# Mutating a minibinder against a GreA/GreB family elongation factor

The target was a GreA/GreB family transcription elongation factor from Pseudomonadota, possibly a single domain of the protein. Its binding site spanned two helices and the adjoining strands and loops.

Target sequence: MIYLTENGFKRLQSLLQKKQEEYDQVRAARQAAFELSGDGWHDNPEFNRQQQMEASLNHTIKELTDRLAQARLVVITEGARPVGEVAIGSWVSISRWNVRGNERIDEQWEIVGFDETDADCRQIAYNAPLAKAIMGLKTGDLSEELSLGNQTWEIEITALSKNKPSIHSN

Starting binder, 74 residues: QSELEIILIFIKLSRKTIRSLIEGGFDDKEKIRMLYENFLELVEQYKENADEDNEELDEIEEIVEELKEVVDSQ

Folding the sequences together gives this model.
């Protein structure tokens, strides 16, 4: 079972719809190629190519349908973001430092759905390594050690916010 | 209500997806039933957040009955 936000669900459903439309087009092209061949006994490269494309699309549709069947929608609403513990939809502030040095990094992340990481938007998927290390932690908690890159980190949860900061540096 | 509007959109999208798969000949009945159960969870979320006199509830119940018939008949 996987969790998707609104954007993740829309992308998955849109991709499935697109593949279904492609599948229908390929089936129509295969039939047209068959009718144009004239005898159907000889090698028909266009028919064979369309048949291979059809099989590939059918496999993809089955995979997307399986993913959609295991997916659950998580609605993220401003003012209602989880603050009791780090969860999907949390806007989390962290402080992390390497355990061997004195490097310290303060970060803010929105915890989003399965494989939905978008670092440019400060979004991290709940199944990403950093997010996994902090899921379920409360403000003031420390994570277990996390190996990320060539370093080992500890992470403190410094805040959980009901609202995404929207008015800084404007 | 932003949350209710989002849930309603996905109720309608789930209807479209389930019908498109069945009409397109998708034959895995277990997966179709799982999608229907997920759809029912969306409906339950809507009802948990909606006032009892919400105007969309009648339409939602029509969709529930429509999909039940389609899913049960495959």
């Amino acid at each position: 079972m996987i969790y998707l936000t609104e954007n993740g669900f829309k992308r998955l459903q849109s991709l499935l719809q697109k593949k279904q439309e492609e599948y229908d087009q390929v089936r129509a092209a295969r039939q047209a190629a068959f009718e144009l061949s004239g005898d159907g006994w000889h090698d028909n490269p266009e028919f064979n190519r369309q048949q291979q494309m059809e099989a590939s699309l059918n496999h993809t549709i089955k995979e997307l349908t399986d993913r959609l069947a295991q997916a659950r929608l998580v609605v993220i609403t401003e003012g209602a973001r989880p603050v009791g513990e780090v969860a999907i939809g949390s806007w989390v502030s962290i402080s992390r430092w390497n355990v061997r040095g004195n490097e310290r990094i303060d970060e803010q992340w929105e915890i989003v759905g399965f494989d939905e990481t978008d670092a440019d938007c400060r979004q991290i998927a709940y199944n990403a390594p950093l997010a996994k290390a902090i899921m379920g932690l409360k403000t003031g908690d420390l994570s277990e050690e996390l190996s990320l890159g060539n370093q080992t980190w500890e992470i403190e949860i410094t805040a959980l916010s009901k609202n995404k900061p929207s008015i800084h540096s404007n | 209500q932003s949350e209710l509007e989002i849930i309603l959109i996905f109720i309608k999208l789930s209807r479209k997806t389930i019908r498109s798969l069945i009409e397109g000949g998708f034959d895995d009945k277990e997966k179709i039933r799982m999608l229907y159960e997920n759809f029912l969870e969306l409906v339950e979320q809507y009802k948990e957040n909606a006032d009892e006199d919400n105007e969309e509830l009648d339409e939602i119940e029509e969709i529930v009955e429509e999909l039940k018939e389609v899913v049960d008949s495959q």

The binder met the site with its first two helices and the loop between them. Each round mutated the best design so far and was compared with it. All structures and changes in binding came from computation, not experiment.

## Round 1: leucine 13 to isoleucine, valine 64 to isoleucine

This pair was predicted to leave binding about the same and was not kept. In the first helix, Ile13 packed against target Gln13 as leucine had, suggesting that either branching pattern fitted. Position 64, in the third helix, made no lasting target contact with either side chain.

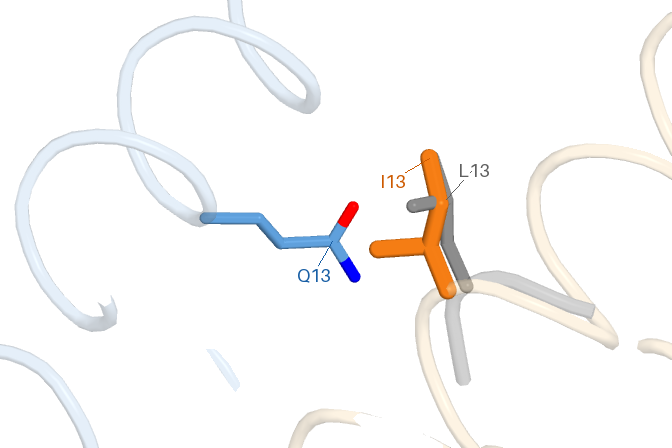
Leucine 13 to isoleucine beside target Gln13, with the old side chain in gray, the new one in orange and target residues in blue. Dashes in these pictures mark polar contacts in a single prediction; the text follows the consensus of the predictions, so the two can differ.

## Round 2: phenylalanine 10 to tyrosine, leucine 13 to tryptophan, leucine 35 to phenylalanine

The triple mutant was predicted to bind worse and could not be placed reliably on the target. Binder Phe10 had rested against target Glu6, Phe9, Lys10 and Leu73, and Leu35, in the second helix, against target Leu68 and Ala69. Enlarging three packed side chains may have crowded the interface, but none could be blamed individually.

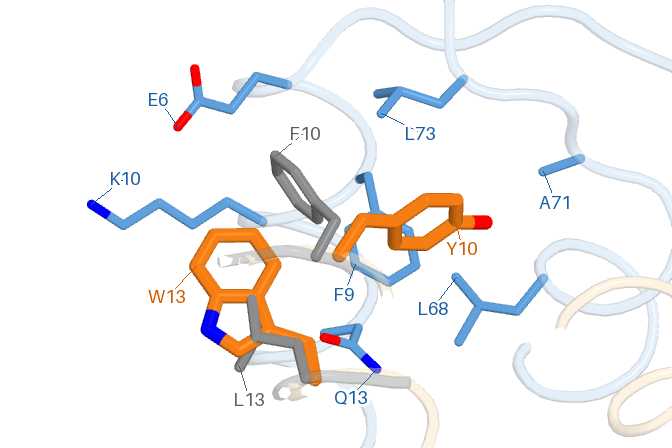
Phenylalanine 10 to tyrosine and leucine 13 to tryptophan, near target Glu6, Phe9, Lys10, Gln13 and Leu73.

## Round 3: lysine 16 to leucine

Leucine at position 16 was predicted to weaken binding greatly. The lysine, in the first helix, had only grazed target Gln17, and the mutant's placement was uncertain. A hydrophobic side chain may have suited this polar neighborhood poorly, though so slight a contact did not explain the size of the loss.

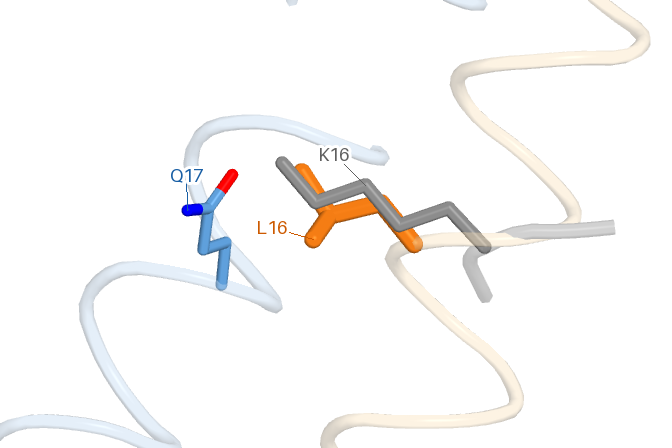
Lysine 16 to leucine beside target Gln17.

## Round 4: lysine 31 to alanine

Alanine at position 31 was computed to be neutral and was not adopted. The lysine, in the second helix, had packed against target Asp66, whereas alanine merely brushed target Thr65. Binder Asn38 lost its hydrogen bond to target Arg72, but new packing elsewhere, including binder Phe26 against target Ile61, may have compensated.

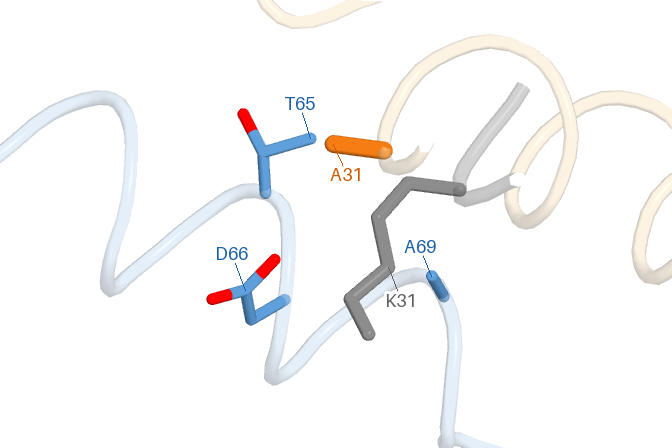
Lysine 31 to alanine near target Thr65, Asp66 and Ala69.

## Round 5: isoleucine 6 to alanine, leucine 13 to isoleucine

Together these mutations were computed to be unfavorable, and no dependable binding mode emerged. Binder Ile6, in the first helix, had packed against target Glu6 and Val75. Since Ile13 had been tolerated in round 1, the likelier cause was alanine's inability to cover the hydrophobic valine.

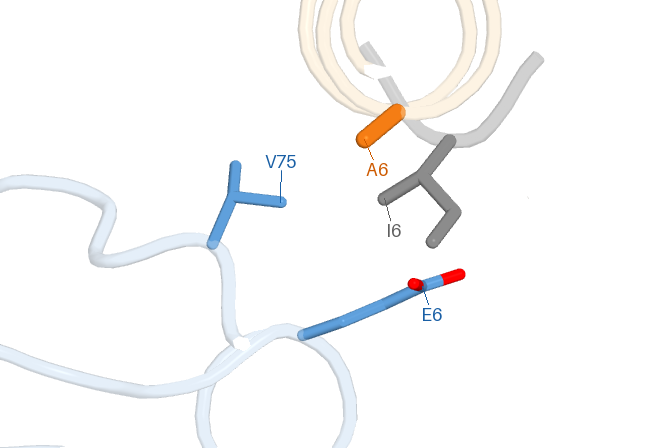
Isoleucine 6 to alanine near target Glu6 and Val75.

## Round 6: glutamate 3 to proline, isoleucine 6 to valine, glutamate 41 to aspartate

Predicted binding hardly changed with these mutations, so the starting design stood. Pro3, early in the first helix, only skimmed target Val75, where glutamate had packed. Val6 preserved the packing against target Glu6 and Val75, and Asp41, in the second helix, preserved the salt bridge to target Arg72. Both were shorter but retained their predecessors' chemistry.

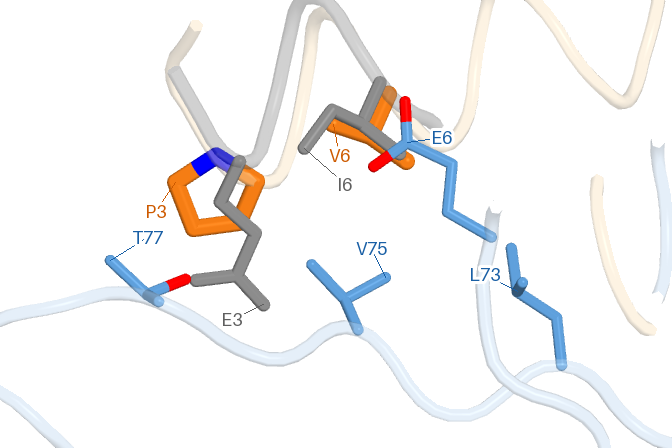
Isoleucine 6 to valine and glutamate 3 to proline, near target Glu6, Leu73, Val75 and Thr77.

## Round 7: glutamate 3 to aspartate, lysine 16 to arginine, serine 20 to asparagine

This combination was predicted to weaken binding. Although every charge was conserved, the model could not position the binder with confidence. Ser20, in the first helix, had hydrogen-bonded to target Gln20, and the larger asparagine might have disturbed that geometry, but the three effects could not be separated.

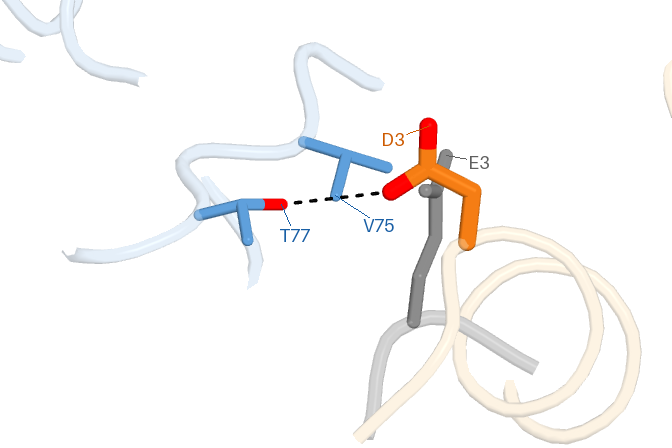
Glutamate 3 to aspartate near target Val75 and Thr77.

## Round 8: glutamate 3 to leucine, leucine 21 to methionine

The double mutant was predicted to bind worse. Leu3 still packed against target Val75, while Met21, in the first helix, lost leucine's faint contact with target Thr65. Binder Leu35 and Asn38 both lost contacts with target Ala69, and binder Gln45 gained contacts with target Arg72 and Leu73, perhaps a poor exchange for the second helix.

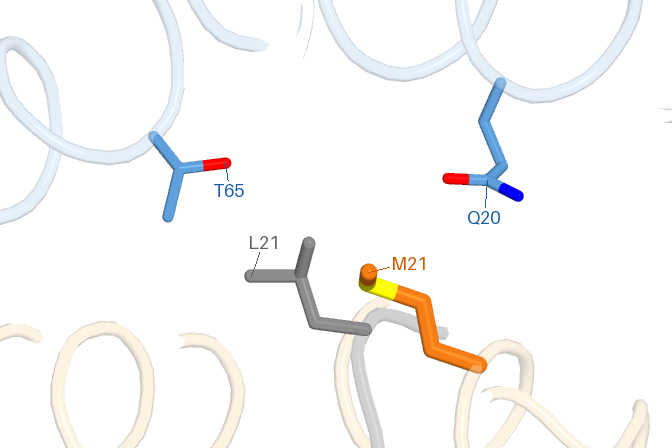
Leucine 21 to methionine near target Gln20 and Thr65.

## Round 9: glutamine 1 to arginine

Arginine at position 1 was predicted to strengthen binding, and this became the best design so far. The glutamine, at the binder's N-terminus, had made no persistent contact, and arginine came only fleetingly near target Thr77. Binder Lys31 gained packing against target Ala69, but these small changes did not clearly explain the improvement.

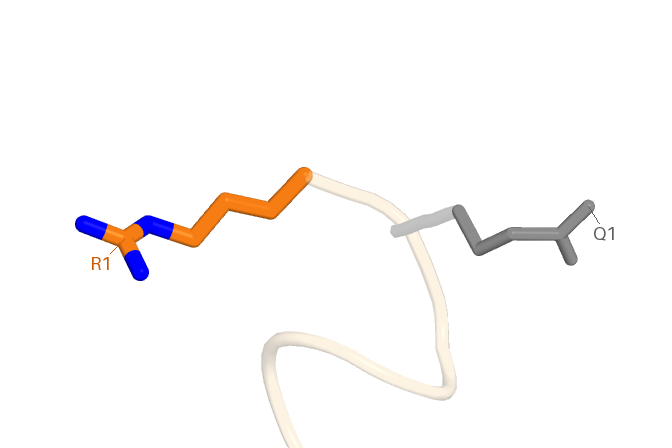
Glutamine 1 to arginine, with the old binder laid onto the new pose and no target residue near enough to draw.

## Round 10: glutamate 3 to alanine, glycine 24 to tryptophan

These mutations were computed to be favorable, and both were carried forward. Gly24, at the end of the first helix, had scarcely reached the target. Tryptophan packed against target Gln20, Tyr23 and Ile61 and hydrogen-bonded to target Asp24, its indole offering both a broad nonpolar face and a donor. Ala3 gave up the packing against target Val75, so tryptophan was the more plausible contributor, although it was not tested alone.

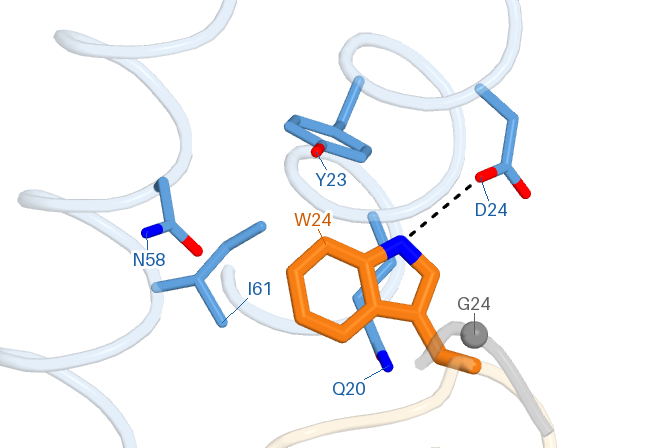
Glycine 24 to tryptophan among target Gln20, Tyr23, Asp24, Asn58 and Ile61.

## Round 11: leucine 13 to isoleucine, tryptophan 24 to tyrosine, glutamate 41 to arginine

The mutant was predicted to bind about equally well and was set aside. Tyr24 retained packing against target Tyr23 and Ile61 and hydrogen-bonded to target Asn58 instead of Asp24, so a second polar aromatic appeared to fit. Ile13 lay against target Gln13, whereas leucine in the parent design contacted target Phe9 and Lys10. Arg41 replaced a salt bridge with a like charge near target Arg72, suggesting that the bridge was dispensable or its loss offset.

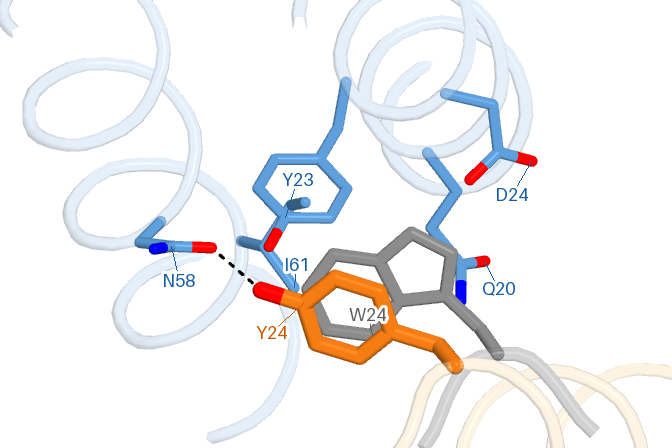
Tryptophan 24 to tyrosine among target Gln20, Tyr23, Asp24, Asn58 and Ile61.

## Round 12: phenylalanine 10 to tyrosine, serine 14 to alanine, phenylalanine 26 to tyrosine

The resulting design was predicted to bind better and became the best design so far. Tyr10 lost packing against target Phe9 and Val75, kept it against target Thr5, Glu6, Leu73 and Val74, and added hydrogen bonds to the backbone of target Glu6 and Val74. Ala14 stayed marginally near target Phe9, and Tyr26, in the loop, kept its predecessor's packing against target Ile61, Lys62 and Thr65. The hydroxyl of Tyr10 thus offered the likeliest, though unisolated, explanation, which also cast suspicion on the other two mutations of round 2.

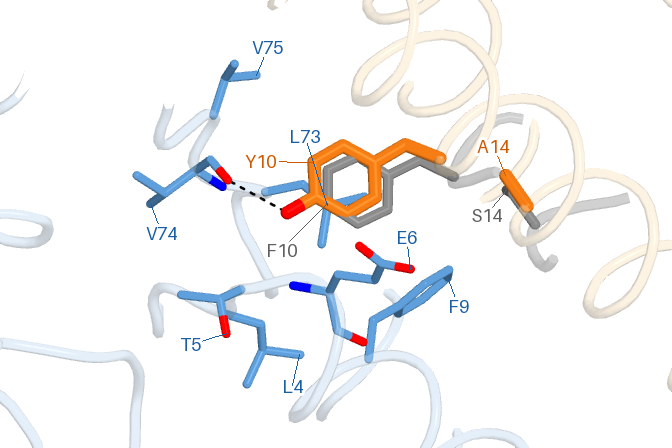
Phenylalanine 10 to tyrosine and serine 14 to alanine, near target Thr5, Glu6, Phe9, Leu73 and Val74.

## Round 13: arginine 1 to methionine, leucine 35 to alanine

This pair was computed to be strongly unfavorable, leaving no trustworthy model of the complex. In the best design so far, Arg1 formed a salt bridge with target Glu6, and Leu35 covered target Leu68 and Ala69. Methionine lacked the charge and alanine the hydrophobic bulk, and either loss could have been responsible.

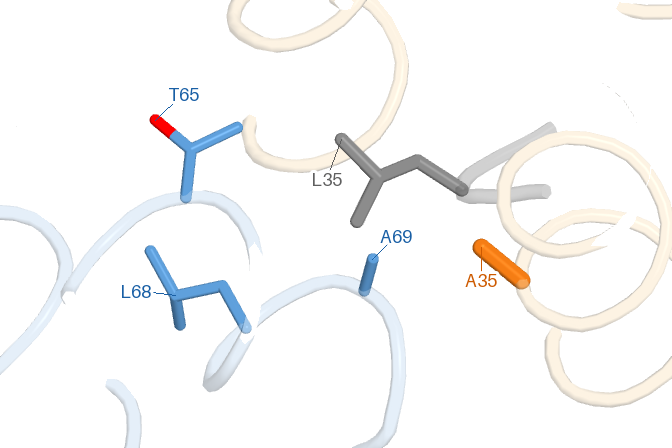
Leucine 35 to alanine near target Thr65, Leu68 and Ala69.

## Round 14: alanine 3 to glycine, glutamate 41 to leucine

With these mutations the binder was predicted to bind much worse. Gly3, like alanine, hardly touched target Val75 and Thr77, while Leu41 lost the salt bridge to target Arg72. Charge loss alone was an unconvincing explanation, since round 11 had tolerated arginine here. Glycine may have loosened the helix, or leucine may have been ill suited beside a charged group.

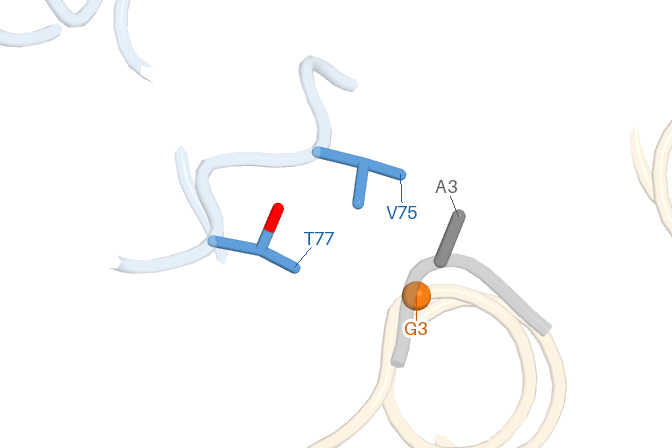
Alanine 3 to glycine near target Val75 and Thr77.

## Round 15: lysine 31 to asparagine

Asparagine at position 31 was predicted to weaken binding sharply. Lysine had by now packed against target Thr65, Asp66 and Ala69 and formed a salt bridge with that aspartate, whereas asparagine made only glancing contacts. Binder Asn38 gained hydrogen bonds, and Tyr10 lost packing against target Val74. Because alanine had been tolerated earlier, the cause may have been specific to asparagine, such as its low helix propensity.

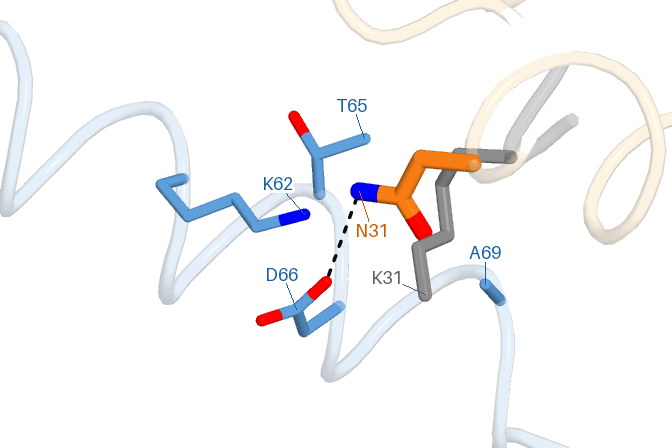
Lysine 31 to asparagine near target Lys62, Thr65, Asp66 and Ala69.

## Round 16: arginine 1 to lysine, leucine 21 to threonine, glutamate 41 to aspartate

These mutations had little net effect on predicted binding and were not retained. Lys1 kept the salt bridge to target Glu6, despite approaching the like charge of target Lys10. Thr21 only brushed target Leu16 and Thr65, where leucine had packed, and Asp41 no longer held target Arg72. Binder Trp24 also lost its hydrogen bond to target Asp24, so none of these lost contacts appeared essential.

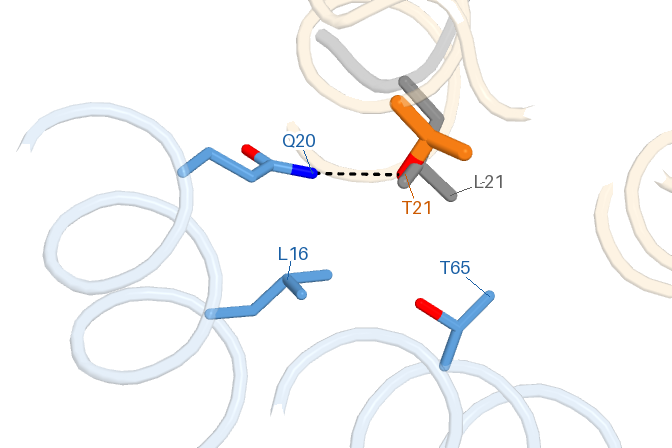
Leucine 21 to threonine near target Leu16, Gln20 and Thr65.

## Round 17: tyrosine 10 to lysine, methionine 34 to tryptophan

The double mutant was predicted to bind far worse. Lys10 lost the tyrosine's packing and backbone hydrogen bonds, keeping only a faint contact with target Leu73. In the second helix, Trp34 lay against target Arg72, whereas methionine had packed against target Ala69. The binder shifted on the target, consistent with losing an aromatic anchor, although the bulky tryptophan could also have displaced it.

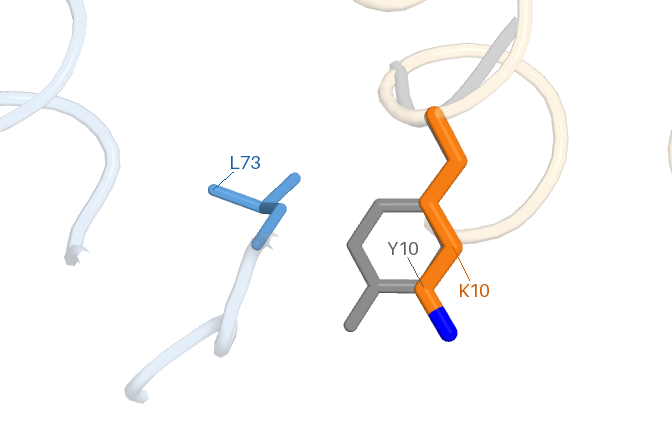
Tyrosine 10 to lysine near target Leu73, with the old binder laid onto the new pose.

## Round 18: lysine 31 to alanine

In this background, alanine at position 31 was again computed to be neutral, and lysine was retained. Alanine gave up the salt bridge to target Asp66 and scarcely met target Thr65 and Ala69. The lysine's contacts therefore seemed dispensable, and their loss could not account for the asparagine result.

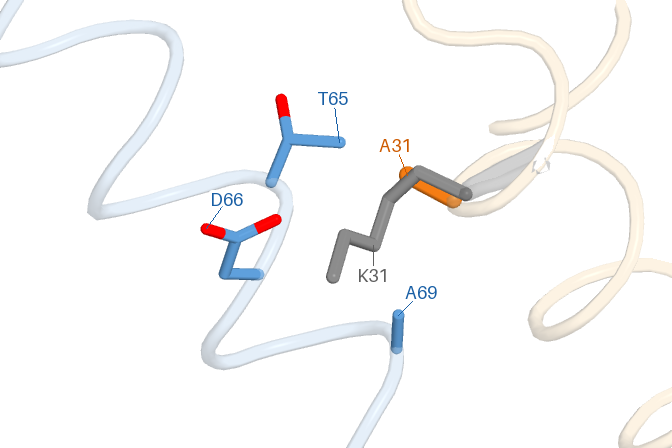
Lysine 31 to alanine beside target Thr65, Asp66 and Ala69.

## The final design and the target's preferences

The best design overall came from round 12 and carried Arg1, Ala3, Tyr10, Ala14, Trp24 and Tyr26. It was predicted to bind far better than the starting design, with a confidently modelled interface.

Final binder: RSALEIILIYIKLARKTIRSLIEWGYDDKEKIRMLYENFLELVEQYKENADEDNEELDEIEEIVEELKEVVDSQ

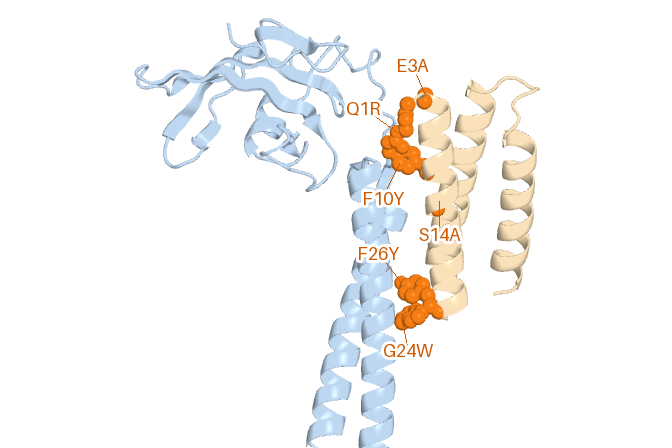
The final complex, with the target in pale blue, the binder in pale orange and side chains differing from the start as orange spheres.

The predictions favored a polar aromatic at each of two binder positions: tyrosine at 10, reaching the backbone of target Glu6 and Val74, and tryptophan or tyrosine at 24, against target Tyr23 and Ile61. They also favored a positive charge at position 1, near target Glu6, and were consistent with isoleucine or valine at 6, leucine or isoleucine at 13, an aromatic at 26 and leucine at 35. The salt bridges from binder positions 31 and 41 appeared optional.

The clearest choices to avoid were leucine at 16 and asparagine at 31, each predicted to be very damaging alone. Alanine at 6 or 35, lysine at 10, glycine at 3, leucine at 41 and large aromatics at 13, 34 or 35 were also disfavored, though only in combination with other mutations.